# Side-chain substitutions in a minibinder for a bacterial acyltransferase

Target, a bacterial acyltransferase: METLPKRIQKFVALYYPDARIRKIALKYNHVIMGEGSYSNPGVVASAASAAPVIIGKNVSIAPNVCFITQSEPNNSHILKNNKYVSKYLIKKNSIVVEDDAWIGANVTILPGIHIGKGAIVGAGAVVITDVEEFSVYAGIPAKKIRTIK

Starting design: MKEKIRKQIIKLFRPLILEATEEQVKEEGKGMSEEEKEQRREELLKEFTATAIPFILMIFRFLESQ

Modelled complex:
């Protein structure tokens, strides 16, 4: 996989029709998925080797899910050096998705979030806090709406 | 010309195809004999190679039209 240009690797991770091929390309874009886990197209990661997305076994990931393990306002002349922004708003932490979770379409997940085993995240949610195991979270920001069982 | 382009595409994507093939044999092959795994490996290699060619040719034609 190191022989492919990085732009091609990202394109394959996003759009290659076969999920089995996308899974390998996603690995080289710092999204590591366990056995039986597959994603639909459109999965994007703003991640790095120091802050990867770690996905367990048998996880279902719907289209256009966005994982953000790191982000900062690199082009802002004002915010780039602001002490409040650097202390409280710039975060670089891995994301963990435990086994059997189901992440709905167009979900955004922020740095350092842990999604518990068997959790369900409703489509379109923005996840800014950890998601409890065997629970359903939805909305913007995502809130717990029920426990499964 | 067509065959030369096809060979270049296969060479470019071979590492990806090989890795995807081995991962699938590993996942699917629990309980299989070594002969069954080898047969499955060959099937997956053929499948992934065949589907990669038209996909990549479409991308290159799109990029050339820019």
């Amino acid at each position: 996989m190191e022989t492919l240009p990085k732009r091609i690797q990202k394109f394959v991770a996003l759009y290659y029709p076969d999920a089995r091929i996308r899974k390998i390309a996603l690995k080289y874009n710092h999204v590591i998925m366990g056995e039986g886990s597959y994603s639909n197209p459109g999965v994007v990661a703003s991640a790095a080797s120091a802050a990867p997305v770690i996905i367990g076994k048998n996880v279902s990931i719907a289209p256009n899910v966005c994982f953000i393990t790191q982000s900062e306002p690199n082009n802002s002349h004002i915010l780039k050096n602001n002490k409040y922004v650097s202390k409280y708003l710039i975060k670089k932490n891995s994301i963990v998705v435990e086994d059997d979770a189901w992440i709905g379409a167009n979900v955004t997940i922020l740095p350092g979030i842990h999604i518990g085993k068997g959790a369900i995240v409703g489509a379109g949610a923005v996840v800014i806090t950890d998601v409890e195991e065997f629970s359903v979270y939805a909305g913007i920001p995502a809130k717990k709406i029920r426990t499964i069982k | 010309m067509k065959e030369k382009i096809r060979k270049q595409i296969i060479k470019l994507f071979r590492p990806l195809i090989l890795e995807a093939t081995e991962e699938q044999v590993k996942e699917e092959g629990k309980g299989m004999s070594e002969e069954e795994k080898e047969q499955r490996r060959e099937e997956l290699l053929k499948e992934f190679t065949a589907t990669a060619i038209p996909f990549i040719l479409m991308i290159f034609r799109f990029l050339e039209s820019q």

All structures here were computed rather than measured, and every statement about binding is a prediction drawn from the modeled interface.

## Step 1: L12F, L16W and E19I

In the binder's first helix, Leu12 rested on target Leu4, and Leu16 on Met1, Leu4, Ile21 and Ile24. Binder Glu19 lay against Ile24, hydrogen-bonded to Tyr28 and formed a salt bridge with Lys27.

The variant was expected to be a much weaker binder. It could not be placed reliably on the target. Crowding by the larger rings and loss of the glutamate's polar bonds were both plausible causes.

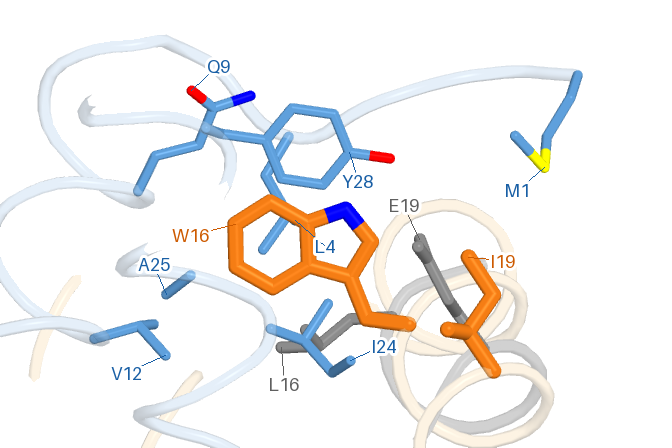
L16W and E19I near target Leu4, Ile24 and Tyr28, with old side chains gray, new ones orange and target residues blue. In every panel, a dashed line is a polar contact in that particular model; the description keeps to bonds found in a majority of the models.

## Step 2: K30Q

Lys30, in the binder's loop, formed a salt bridge with target Glu35. With glutamine there, the design was expected to bind about as well as before. Gln30 hardly reached Glu35, suggesting that the salt bridge had contributed little.

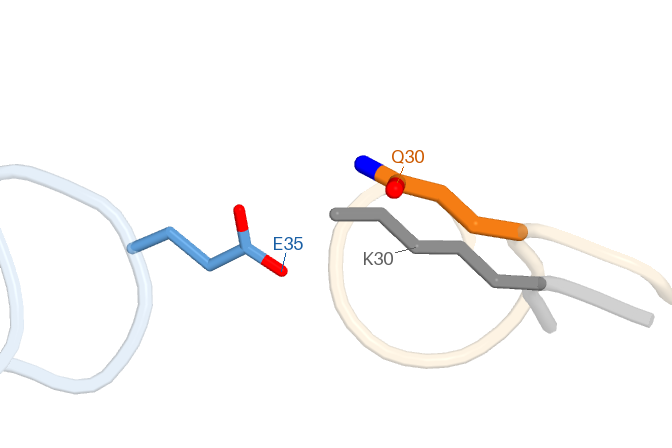
K30Q beside target Glu35.

## Step 3: E27K

Binder Glu27, in the first helix, paired with target Lys23, lay against Glu35 and hydrogen-bonded to Tyr38 and the Gly36 backbone.

Reversing its charge gave what was expected to be a weaker binder, with no dependable bound arrangement. Lysine probably repelled Lys23, and it could not accept hydrogen bonds as the carboxylate had.

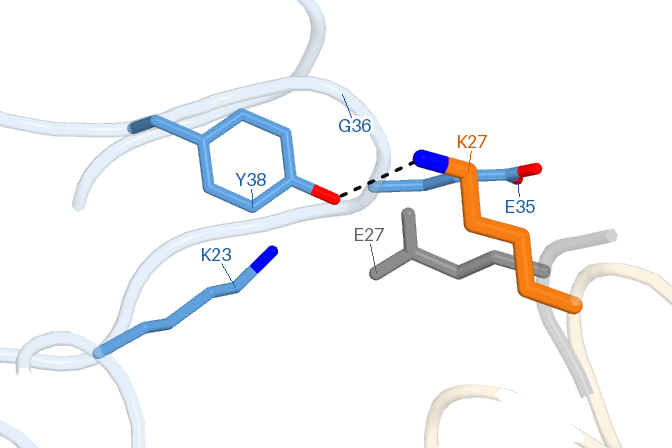
E27K among target Lys23, Glu35, Gly36 and Tyr38.

## Step 4: K30H

Histidine replaced binder Lys30, the salt-bridge partner of target Glu35. This variant was expected to be a stronger binder and became the working design.

His30 hydrogen-bonded to Glu35. Its compact ring may have held that contact more steadily than flexible lysine or glutamine could.

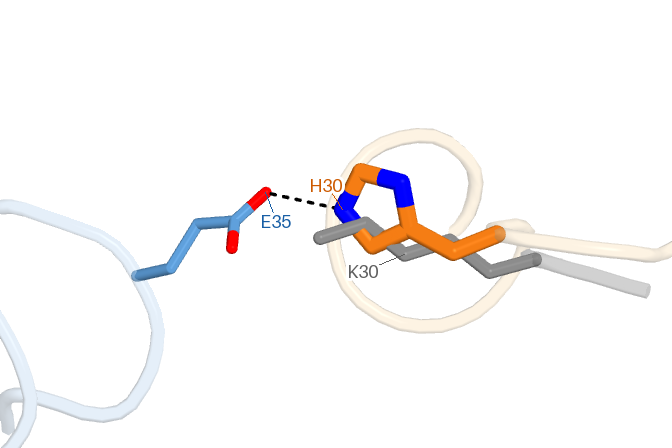
K30H beside target Glu35.

## Step 5: L12M, A20H and R40K

Binder Leu12 touched target Leu4, while Ala20 only grazed Arg20, Ile21 and Ile24. Arg40, in the binder's second helix, sat near the like-charged target Arg20.

A much weaker binder was expected from this combination. No trustworthy complex emerged to explain it, although histidine may have been too bulky for the space around binder position 20.

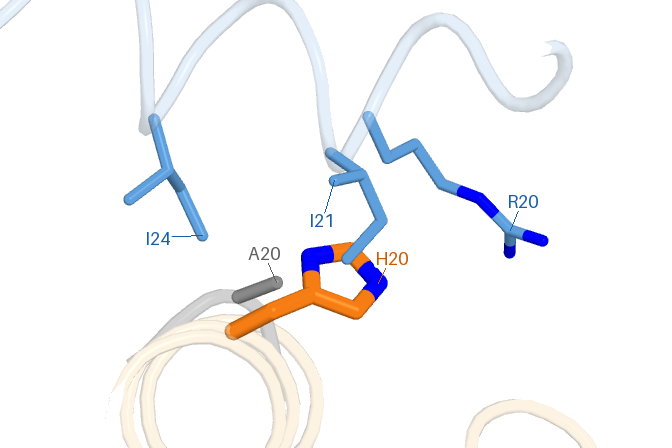
A20H near target Arg20, Ile21 and Ile24.

## Step 6: F55W

Phe55, in the binder's second helix, lay against target Phe11, Tyr16 and Pro17. Tryptophan left the expected binding essentially unchanged and was not adopted. It kept those neighbors and also reached Val12, so the patch apparently had room for a larger ring without rewarding it.

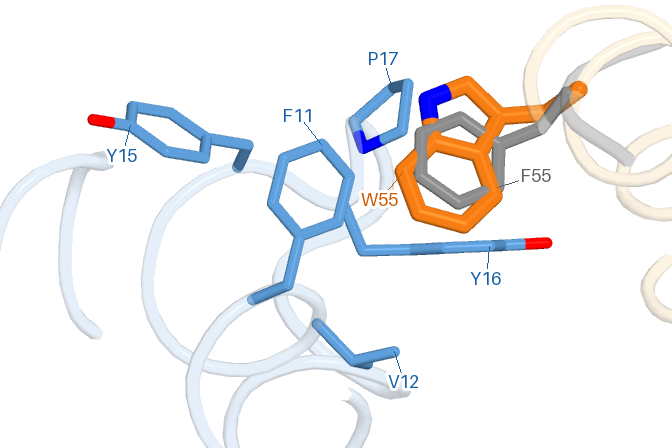
F55W among target Phe11, Val12, Tyr16 and Pro17.

## Step 7: P15R

Pro15, within the binder's first helix, only brushed target Met1 and Thr3. The arginine variant was expected to be a much stronger binder, and it became the working design.

Arg15 lay against target Tyr28 and hydrogen-bonded to it. Elsewhere, binder Gln8 gained contact with Pro5, binder Ile9 and Leu12 reached Ile8, and binder Phe13 left Leu4. Proline lacks the backbone NH needed for helical hydrogen bonding, so removing it may have let the helix settle differently, adding to any direct benefit from arginine.

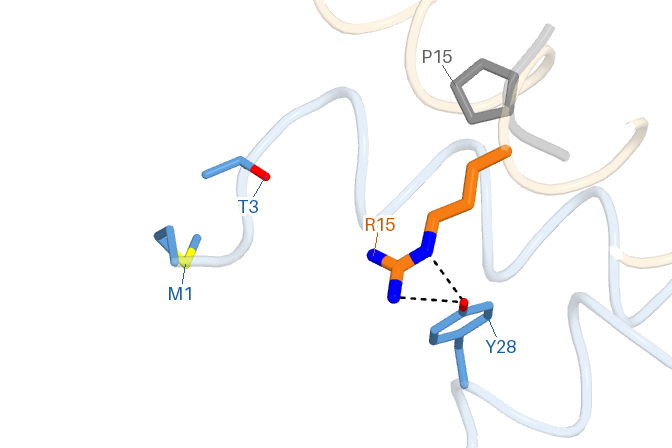
P15R with target Met1, Thr3 and Tyr28.

## Step 8: L12M, L16Q and E47L

Binder Leu12 now touched target Ile8 and Gln9, and Leu16 touched Ile24, Ala25 and Tyr28. Glu47, in the binder's second helix, formed a salt bridge with Arg20 while lying near Asp18.

Together, the substitutions were expected to make a much weaker binder. Met12 kept the same partners. Gln16 hydrogen-bonded to Gln9 but retained only Ile24 from its old patch, Leu47 scarcely met Arg20, and binder Phe13 lost Ile8. Poorer nonpolar packing and the missing salt bridge could each have contributed.

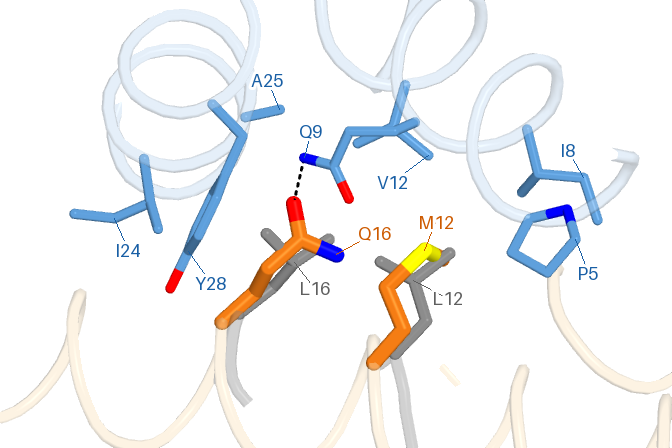
L16Q and L12M near target Ile8, Gln9, Ile24 and Tyr28.

## Step 9: F55W

Tryptophan was tried in the current working design, where binder Phe55 touched target Phe11 and Tyr16. No real change in binding was expected, and phenylalanine stayed. Trp55 kept Tyr16 and exchanged Phe11 for Pro17, apparently an even trade.

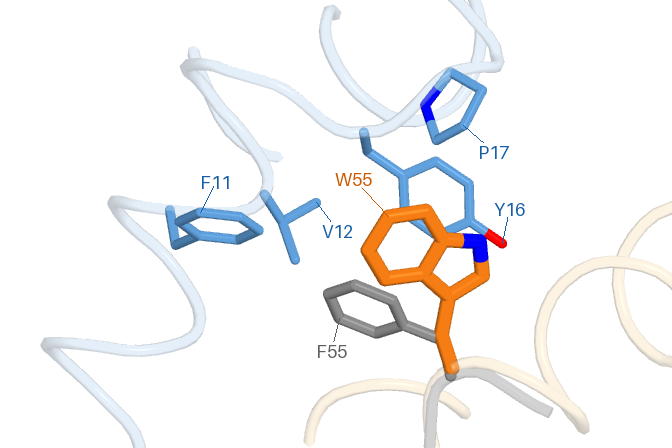
F55W near target Phe11, Tyr16 and Pro17.

## Step 10: F13E

Phe13, in the binder's first helix, covered target Ile8 and Val12. With this single substitution, the design was expected to be a much weaker binder.

Glu13 made no lasting contact with the target, and binder Glu23 lost its packing and salt bridge with Lys23. A charged group is costly to bury against hydrocarbon side chains, so this patch probably needed nonpolar cover.

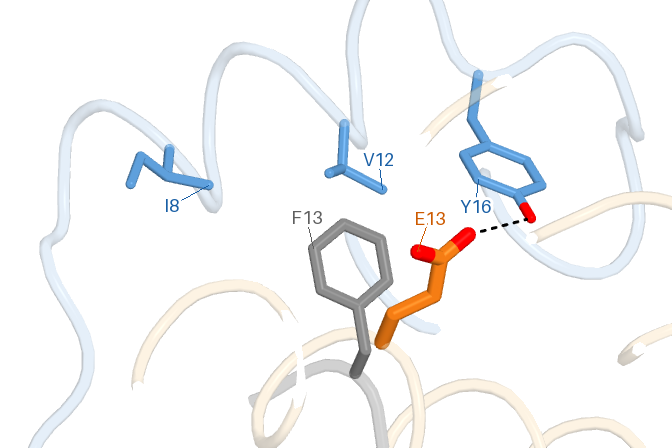
F13E near target Ile8, Val12 and Tyr16.

## Step 11: E23N, Q24T and T51G

In the binder's first helix, Glu23 formed a salt bridge with target Lys23, while Gln24 lay against Arg20 and hydrogen-bonded to Tyr38. Thr51, in the second helix, made only marginal contact with Tyr16.

The result was expected to be a stronger binder, and all three substitutions entered the working design. Asn23 and Thr24 had little contact with the target, but Gly51 formed a backbone hydrogen bond to Tyr16 and binder Ala20 settled against Ile21. Smaller side chains may have allowed a closer approach, though no single substitution could be credited.

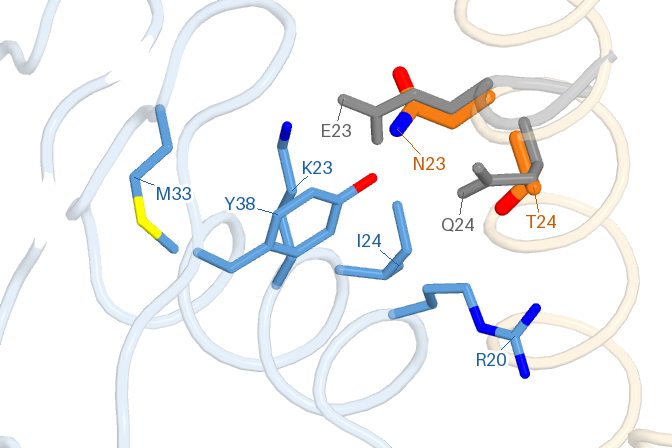
E23N and Q24T near target Arg20, Lys23, Ile24 and Tyr38.

## Step 12: Q8E, L16F and T24Y

Along the binder's first helix, Gln8 touched target Pro5, Leu16 touched Ile24, Ala25 and Tyr28, and Thr24 skimmed Arg20.

This design was expected to be a much weaker binder. Glu8 kept Pro5, and Tyr24 lay against Arg20 and Tyr38. Phe16 gained Gln9 and Val12 but left Ile24, while binder Ala20 lost Ile21. The added rings may have propped the helix away from those isoleucines despite making new contacts.

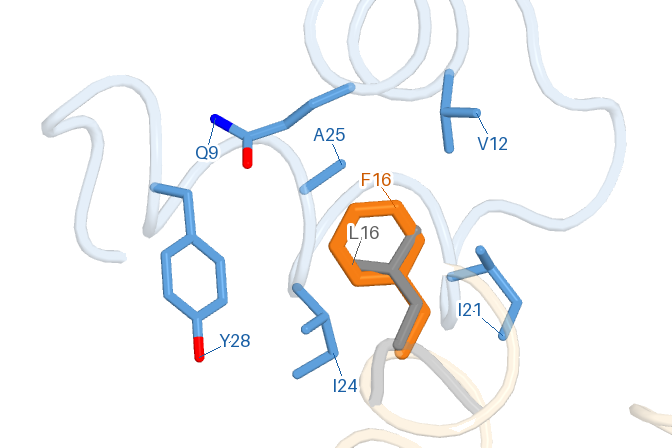
L16F among target Gln9, Val12, Ile24, Ala25 and Tyr28.

## Step 13: F55L

Leucine replaced binder Phe55, which rested on target Phe11 and Tyr16. Expected binding stayed about level, and the substitution was not kept. Leu55 touched only Tyr16, the partner shared by every residue tried here, suggesting that an aromatic ring was optional.

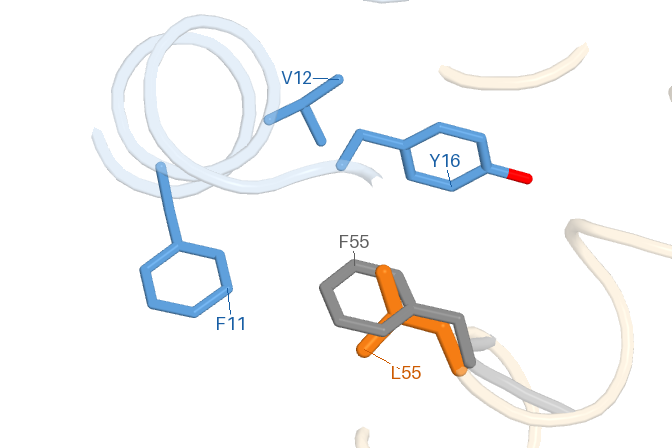
F55L near target Phe11, Val12 and Tyr16.

## Step 14: L12V

Binder Leu12 lay against target Pro5, Ile8 and Gln9. The valine variant was expected to be neither a stronger nor a weaker binder, so leucine remained.

Val12 lost Gln9. Binder Ile5 and Gln8 reached Leu4, with Gln8 leaving Pro5, and binder Phe13 reached Tyr16. These adjustments may have offset the shorter side chain.

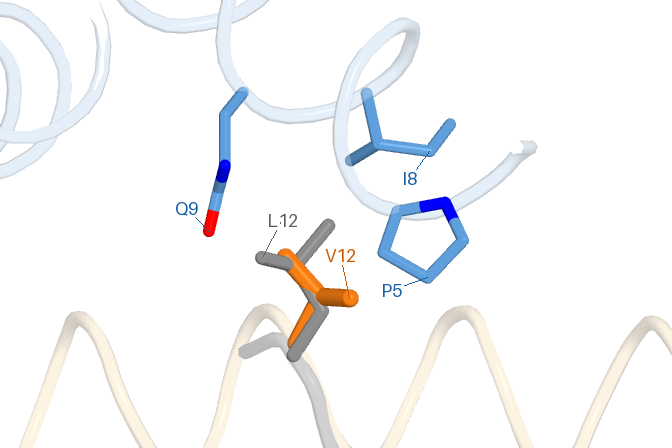
L12V near target Pro5, Ile8 and Gln9.

## Step 15: E19F, E47I and F48M

Binder Glu19 engaged target Ile24, Lys27 and Tyr28. On the binder's second helix, Glu47 paired with Arg20, and Phe48 lay against Arg20 and Ile21.

The expectation was a much weaker binder, and its position on the target was uncertain. Removing the acidic partners of Lys27 and Arg20 was a plausible cause, but could not be separated from the loss of the phenyl ring.

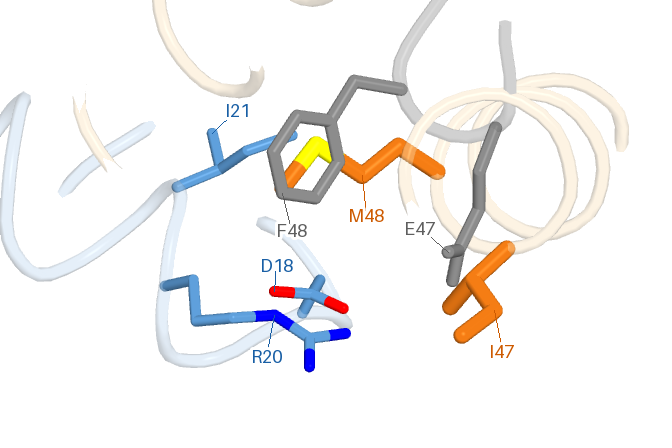
F48M and E47I near target Asp18, Arg20 and Ile21.

## Step 16: G51N

Binder Gly51 made a backbone hydrogen bond to target Tyr16. With asparagine, the design was expected to be a comparable binder, and glycine was retained. Asn51 had only faint contact with Tyr16, so neither glycine nor that bond seemed essential.

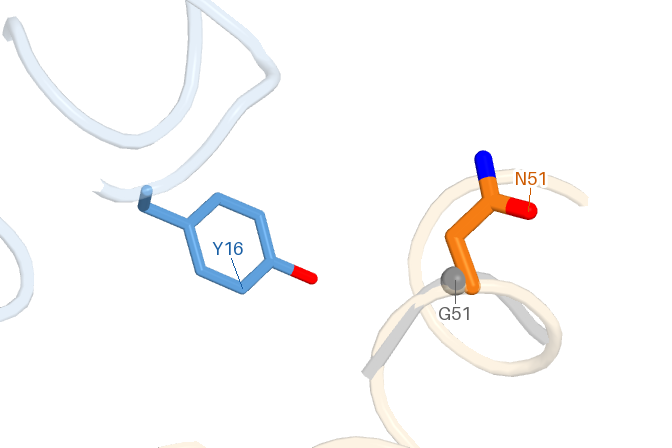
G51N beside target Tyr16.

## The resulting design

The best design overall was the working design from step 11, carrying P15R, E23N, Q24T, K30H and T51G. Its interface was modeled with confidence, and it was expected to be a much stronger binder than the starting design.

Final sequence: MKEKIRKQIIKLFRRLILEATENTVKEEGHGMSEEEKEQRREELLKEFTAGAIPFILMIFRFLESQ

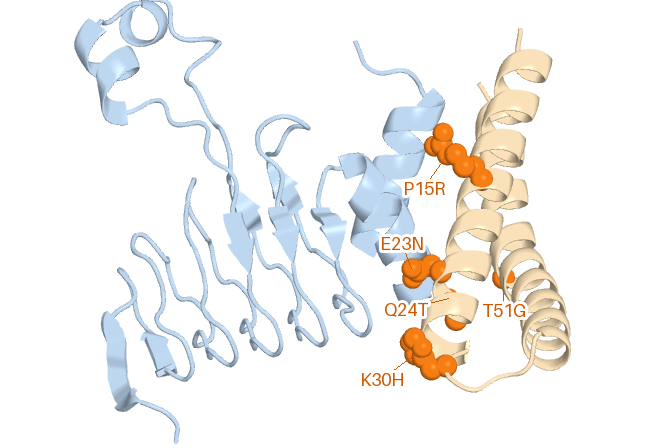
The whole final complex, with the target pale blue, the binder pale orange and side chains that differ from the start as orange spheres.

## What this target wants from a binder

The predictions favored nonpolar cover for the target's helices: binder Phe13 on Ile8 and Val12, Leu16 on Ile24, Ala25 and Tyr28, and Phe48 on Arg20 and Ile21. Only Phe13 among these was tested alone. Arginine in place of proline at binder position 15, facing Tyr28, gave a large predicted gain.

Among polar contacts, the predictions favored binder Glu27 against Lys23, Gly36 and Tyr38, and His30 against Glu35. Binder Glu19 and Glu47 also appeared worth keeping opposite Lys27 and Arg20, though they were replaced only in combinations.

Other binder positions were more tolerant: 12 accepted leucine or valine, 51 glycine or asparagine, and 55 phenylalanine, tryptophan or leucine. Smaller residues at 23 and 24 were favored as part of a group.

The predictions argued against glutamate at binder position 13, proline at 15 and lysine at 27. More tentatively, they disfavored bulky rings at 16, 20 and 24, a polar residue at 16, and nonpolar replacements at 19 and 47.